Q: Which surface of the target does the binder cover? The target is a titin-like sequence from Neoptera, and the binder is a helical minibinder of 68 residues.

Target: MANISVSAPEIQEVLPKVTPLKDIVVNEGQPAAFRAQVTGKPVPKVSWYREGALIPTSPDFQMSFEGTTASLVLNTTYEEDSGLFTLRAVNSAGQVESTARLTVKSKD

Starting binder: SFRTFRREMRFLRRRVRRARNSGEFPAVARDIFRLMERIISDETMSEYEKWFLLSLLLRMLRALLARQ

Structure prediction before any mutation:
């Protein structure tokens, strides 16, 4: 039986693509969610930032990446959460970011 | 803890919003700086958690100063 030569799969790298995040305006106490479609090869790693600071894991900031949908959900918003939120997607081919503003209105 | 400091920031934010005169601004600013010191010196949080909380406080301080 002749051996069939099996070469390593050809690695095709695709720069991450991220659909633009949309600005969100909510009243304090309401939930808010940022969602984007994230594709790339290899599958990108995603990170979320607020005003340049990495958003830590917390019950207040639920992050997920299922299929191609990256999500950041704030179950309860406070006025001090307002600011620029950035999704960063990175793979071996490069990185891409999308930024949008969260505005949490206070009742006072 | 991270959530405890976030709760303290909520109360401090309300004081920033409600401050009315020049006597109140130094007291509120002092308490912002004291909270920053407590966050920086905290031994239970990661550096990422600390930077995130400090970014919230810096925005709060800017809001206070814009009202003077």
């Amino acid at each position: 039986m002749a051996n069939i030569s099996v070469s390593a799969p050809e690695i095709q790298e695709v720069l991450p693509k991220v659909t633009p995040l949309k600005d969100i305006v909510v009243n304090e106490g309401q939930p808010a969610a940022f969602r984007a479609q994230v594709t790339g090869k290899p599958v990108p790693k995603v990170s979320w930032y607020r005003e340049g600071a990495l958003i830590p894991t917390s019950p207040d900031f639920q992050m997920s990446f299922e299929g191609t949908t990256a999500s950041l959900v704030l179950n309860t918003t406070y006025e001090e959460d307002s600011g620029l939120f950035t999704l960063r997607a990175v793979n071996s081919a490069g990185q891409v970011e999308s930024t949008a503003r969260l505005t949490v209105k206070s009742k006072d | 803890s991270f959530r405890t400091f976030r709760r303290e920031m909520r109360f401090l934010r309300r004081r920033v919003r409600r401050a009315r005169n020049s006597g109140e601004f130094p007291a509120v600013a002092r308490d912002i700086f004291r909270l920053m010191e407590r966050i920086i010196s905290d031994e239970t949080m990661s550096e990422y958690e600390k930077w995130f909380l400090l970014s919230l406080l810096l925005r709060m301080l800017r809001a206070l100063l814009a009202r003077q």

A: It covers a largely nonpolar patch around target Leu54, Pro56 and Phe61, along with Arg50, Tyr78 and acidic residues including Asp60, Glu79, Glu80 and Asp81. Binder helices 1 and 3 make the contacts. All structures and binding outcomes here are computed predictions, not measurements.

Q: The first round is W51F in helix 3, where binder Trp51 only grazes target Ala53. In which direction does it shift affinity?

A: Upward; predicted affinity rises sharply, and this variant becomes the current lead. Phe51 rests against target Ala53, suggesting that a smaller ring fits better beside this loop. Elsewhere, binder Arg10 and Arg13 gain contacts with target Tyr78, and binder Arg17 switches its salt bridge from target Glu79 to Glu28, so the benefit may be partly indirect.

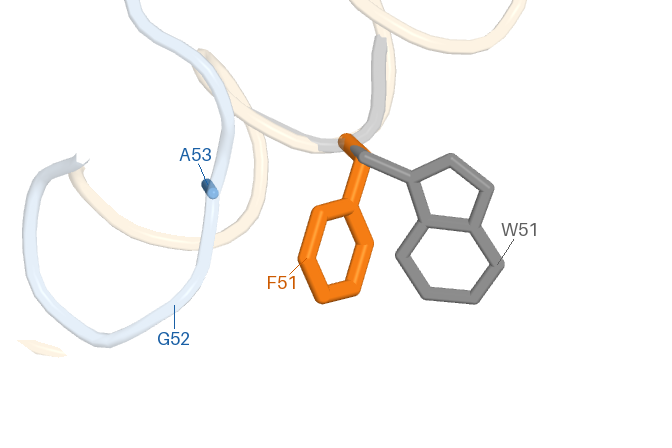
W51F beside target Gly52 and Ala53, with the old side chain in gray, the new one in orange and target residues in blue. These views use one predicted model apiece and draw its polar contacts as dashes; the text goes by what most predictions agree on, which may be fewer bonds.

Q: Binder Phe52 sits against target Arg50, Ala53, Ile55, Pro56 and Phe61. What does F52L do to the strength of the complex?

A: It is predicted to weaken it greatly. No reliable bound arrangement emerges, so the contacts of Leu52 cannot be described. Leucine is still hydrophobic, but probably cannot cover this patch as the broad, flat ring does.

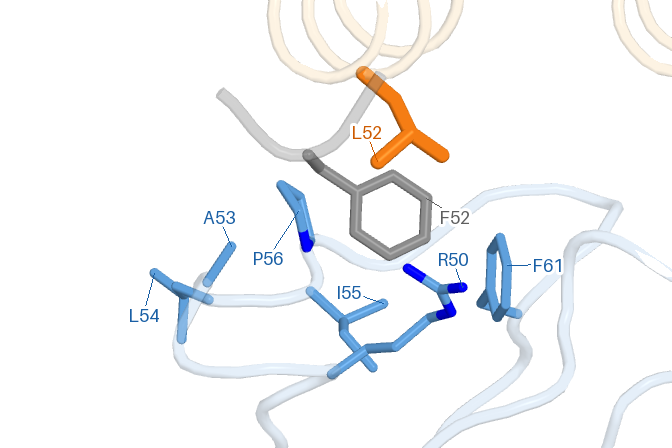
F52L with target Arg50, Ala53, Leu54, Ile55, Pro56 and Phe61.

Q: Binder Tyr48, also in helix 3, leans on target Leu54. If the Y48D variant were made, would it lose grip?

A: No, its grip is expected to stay about the same, and the substitution is not kept. Asp48 still touches target Leu54, so this contact apparently does not require a ring.

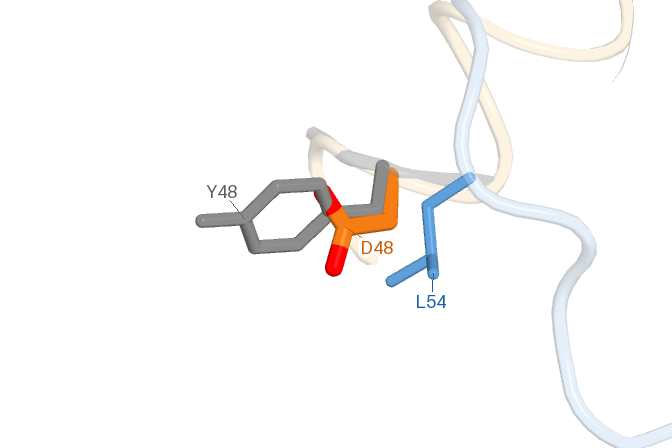
Y48D next to target Leu54.

Q: F51H changes the binder ring that now rests on target Ala53. Which way does affinity move?

A: Neither way; predicted affinity is essentially unchanged, and Phe51 stays. Histidine keeps the contact with target Ala53. Both rings are smaller than tryptophan's, so size seems to matter more here than polarity.

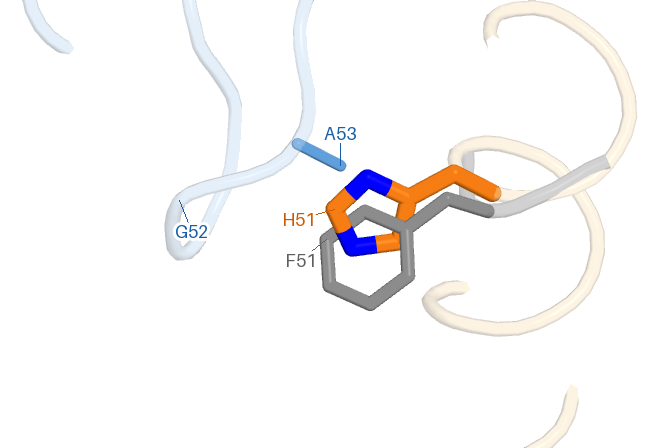
F51H beside target Gly52 and Ala53.

Q: In helix 1, binder Arg17 forms a salt bridge with target Glu28 and a hydrogen bond to the backbone of target Lys107. How does R17E affect the strength of the complex?

A: It weakens the modelled complex severely. Glu17 finds no lasting contact, and the binder sits differently on the target. The likely cause is the charge reversal, which removes an attraction and brings a carboxylate toward an already acidic surface.

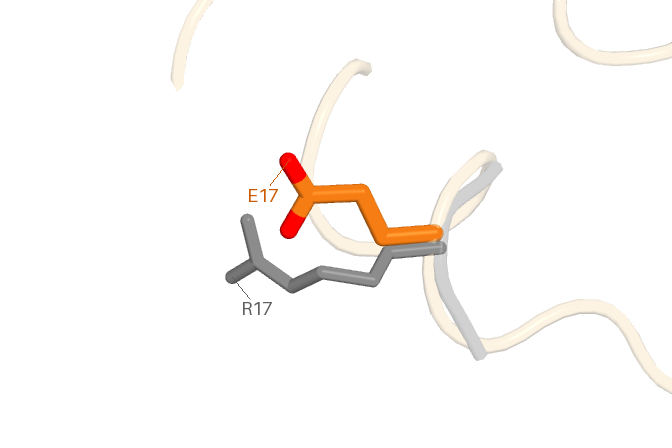
R17E, with the old binder laid onto the new pose and no target residue near enough to draw.

Q: Binder Ala63 in helix 3 hardly reaches target Glu79. Would A63K loosen the grip?

A: No, the predicted grip tightens, and A63K joins W51F in the current lead. Lys63 lies against target Glu79 and forms a salt bridge with it. The longer, positive side chain appears to span a gap that alanine leaves open.

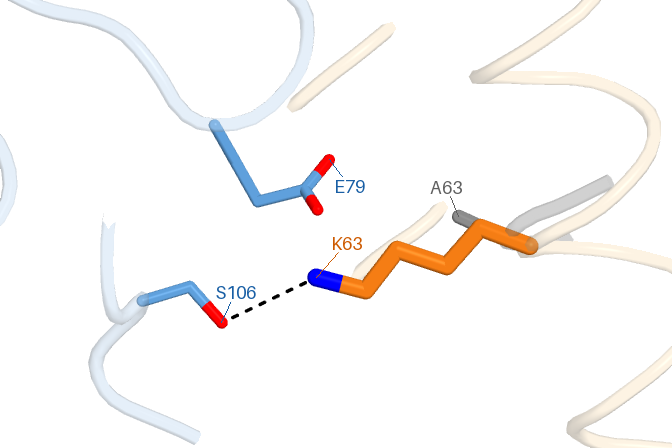
A63K with target Glu79 and Ser106.

Q: Binder Ser55, in the same helix, hydrogen-bonds to target Arg50. Where does S55E send affinity?

A: Downward; computed affinity drops steeply. Glu55 makes a salt bridge with target Arg50, but also presses against the negative target Glu51. Binder Arg59 gains a salt bridge to that glutamate, while binder Arg6 and Arg13 come off target Tyr78 and binder Arg17 loses target Glu28. Repulsion and the disturbed helix 1 contacts probably outweigh the new pairings.

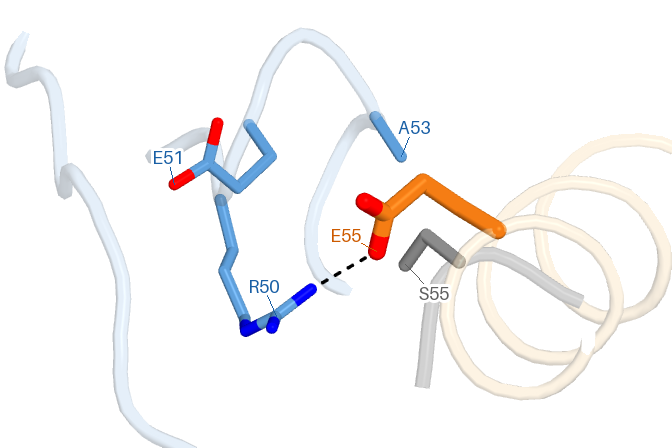
S55E with target Arg50, Glu51 and Ala53.

Q: Near the start of helix 1, binder Phe2 lies against target Pro56, Ser58 and Phe61. What does F2Y do to the complex?

A: It weakens it, by prediction. Of those partners, Tyr2 keeps only Pro56. Binder Arg3 also loses target Pro59 and Asp60, and binder Arg6 loses target Phe61. The added hydroxyl may fit poorly here, displacing the ring and its neighbors.

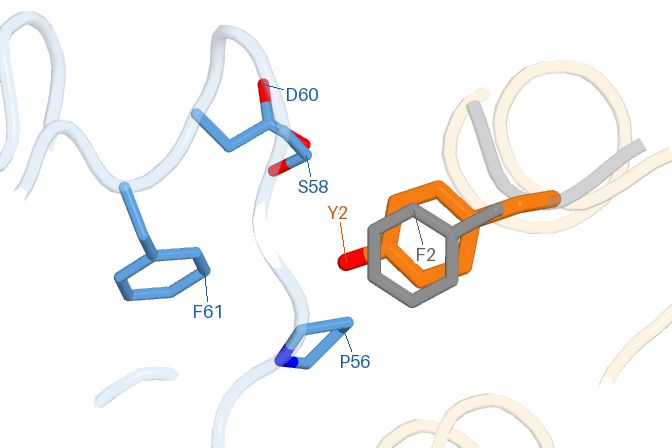
F2Y with target Pro56, Ser58, Asp60 and Phe61.

Q: Binder Leu56 in helix 3 touches target Arg50 and Glu80. Would an L56W variant lose its hold?

A: Yes, its hold is expected to loosen a great deal. Trp56 keeps both partners and adds a hydrogen bond to the backbone of target Glu80. However, the salt bridges from binder Arg13 to target Glu80 and from binder Arg17 to target Glu28 disappear, although others form. The bulky ring may force an unfavorable rearrangement, but the contacts alone do not explain so large a loss.

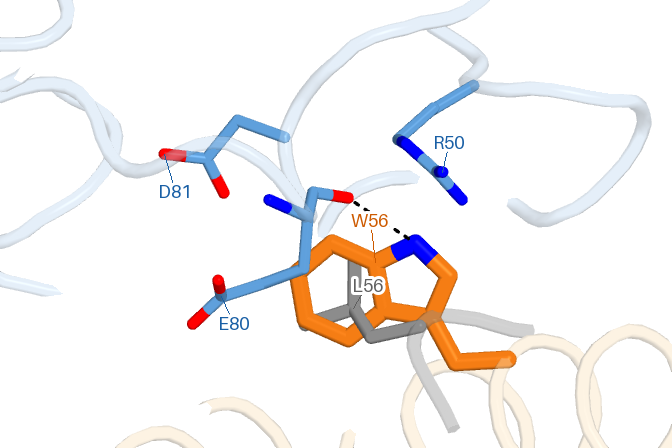
L56W with target Arg50, Glu80 and Asp81.

Q: Binder Arg13 in helix 1 has salt bridges with target Glu28 and Glu80 and lies against Tyr78 and Glu80. In which direction does R13S shift affinity?

A: Upward; predicted affinity rises, and the current lead now carries R13S too. Ser13 hydrogen-bonds to target Glu79 and Glu80. Binder Arg17 gains a salt bridge with target Glu79 and a hydrogen bond to Ser106, and binder Arg59 bonds to the backbone of target Ser82. Some packing on target Tyr78 and Glu80 is lost, but a small polar residue may let the surrounding arginines settle more favorably.

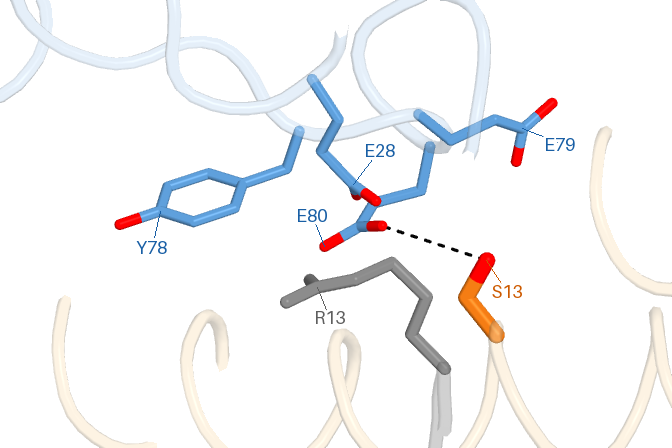
R13S with target Glu28, Tyr78, Glu79 and Glu80.

Q: Binder Phe52 still meets target Arg50, Ala53, Ile55, Pro56 and Phe61. What does F52W do to binding strength?

A: It greatly reduces the predicted strength. Trp52 reaches target Phe85 but gives up Ala53, and among other shifts, binder Ser13 loses its hydrogen bond to target Glu79. Since both leucine and tryptophan fare badly, this site seems closely matched to the size and shape of phenylalanine.

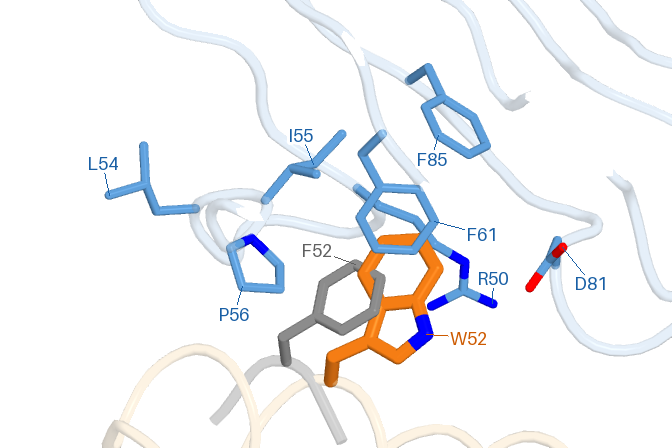
F52W with target residues including Arg50, Ile55, Pro56, Phe61 and Phe85.

Q: Binder Ala29 in helix 2 has no persistent contact with the target. Would A29L cost any grip?

A: No, the modelled grip stays about the same, and the current lead is unchanged. Leu29 does not engage the target either, which probably explains the result. Binder Arg10 gains a contact with target Glu80, to no evident benefit.

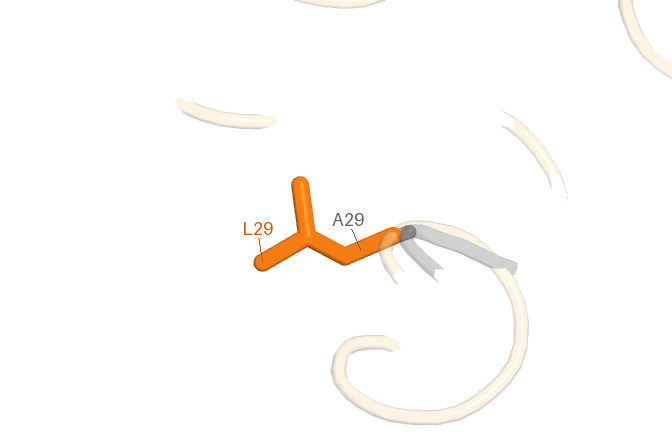
A29L, with no target residue close enough to show.

Q: Binder Arg3 in helix 1 touches target Pro59 and forms a salt bridge with Asp60. Which way does R3Q take affinity?

A: Neither way to any real extent in the prediction, so Arg3 remains. Gln3 only brushes target Ser58, Pro59 and Asp60, and binder Phe2 slips off target Phe61. A salt bridge at the end of a helix may be exposed enough to water that it contributes little.

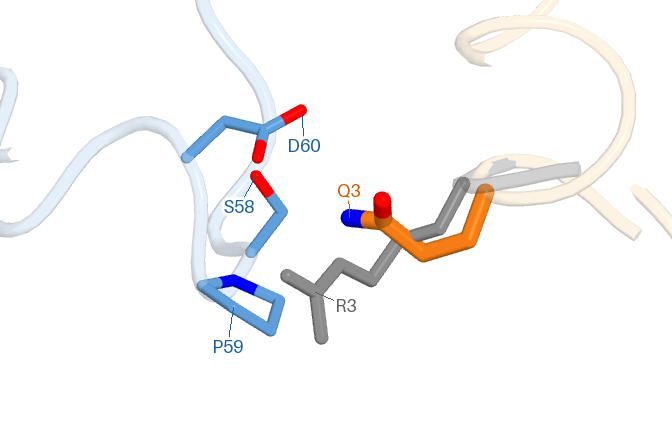
R3Q near target Ser58, Pro59 and Asp60.

Q: Further along that helix, binder Arg10 lies against target Tyr78. What does R10N do to the complex?

A: It is computed to weaken it. Asn10 keeps target Tyr78 and adds a hydrogen bond to Glu28 and a backbone hydrogen bond with Glu80. Meanwhile, binder Arg6 shifts its packing from target Asp60 to Tyr78, and binder Phe52 loses target Ala53. The new bonds may not repay those losses or the removal of positive charge near an acidic surface.

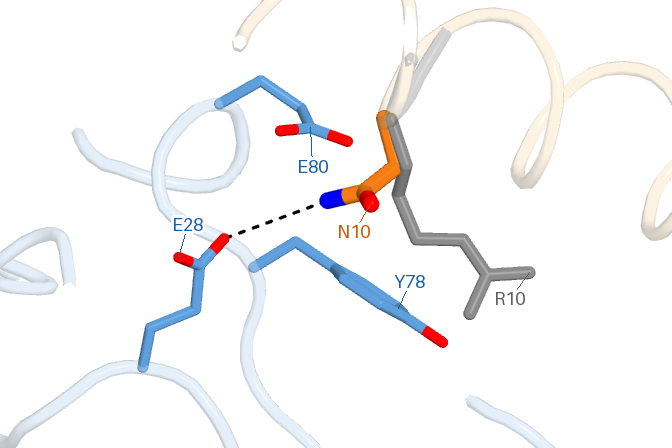
R10N with target Glu28, Tyr78 and Glu80.

Q: Binder Ala27 in helix 2 has no regular partner on the target. If A27S were made, would the grip loosen?

A: No, the expected grip is much the same, and the substitution is not carried forward. Ser27 also lacks a lasting target contact, so the interface presumably goes undisturbed.

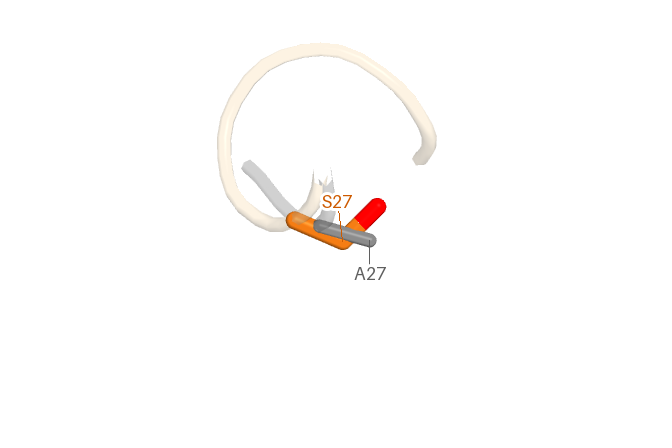
A27S, with no target residue within drawing range.

Q: Binder Arg6 in helix 1 rests on target Asp60 and Phe61 and has salt bridges with Asp60 and Asp81. In which direction does R6Y shift affinity?

A: Downward; predicted affinity falls sharply in this round. Tyr6 touches target Asp60, Phe61 and Tyr78 and hydrogen-bonds to Asp81, but a neutral ring cannot form salt bridges. Binder Ser13, Arg17 and Arg59 also lose polar interactions with target Glu79. A positive charge between the aspartates probably helps hold the binder in place.

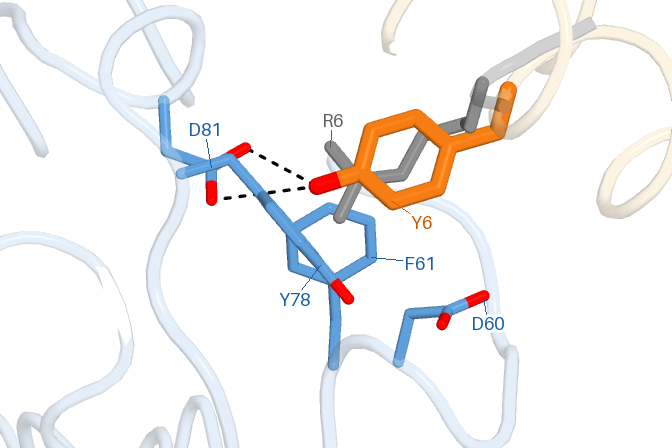
R6Y with target Asp60, Phe61, Tyr78 and Asp81.

Q: Which design comes out best overall?

A: The one carrying W51F, A63K and R13S. It is predicted to bind far better than the starting binder, and its interface is modelled with confidence.

Final binder: SFRTFRREMRFLSRRVRRARNSGEFPAVARDIFRLMERIISDETMSEYEKFFLLSLLLRMLRKLLARQ

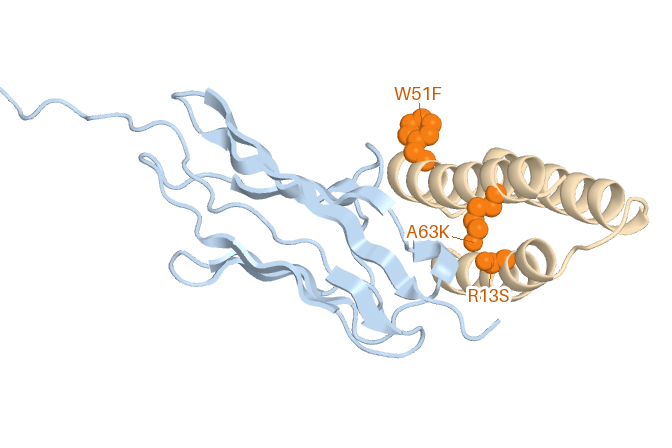
The whole final complex, with the target in pale blue, the binder in pale orange and the side chains that differ from the start as orange spheres.

Q: What does this target want from a binder?

A: The predictions favor phenylalanine at binder positions 2 and 52, against the patch around target Pro56 and Phe61, and a ring smaller than tryptophan at binder position 51. For the acidic surface, they favor arginine at binder positions 6, 10 and 17 and lysine at 63, with a small hydrogen-bonding serine at 13. Binder positions 3, 27, 29 and 48 tolerate the substitutions tried.

They disfavor negative charge at binder position 17 and also at 55, where serine serves better. They likewise disfavor tryptophan in place of binder Phe52 or Leu56, leucine at 52, and tyrosine at 2 or 6. A new hydrogen bond or salt bridge does not ensure better predicted binding, so each is best judged alongside what shifts elsewhere in the interface.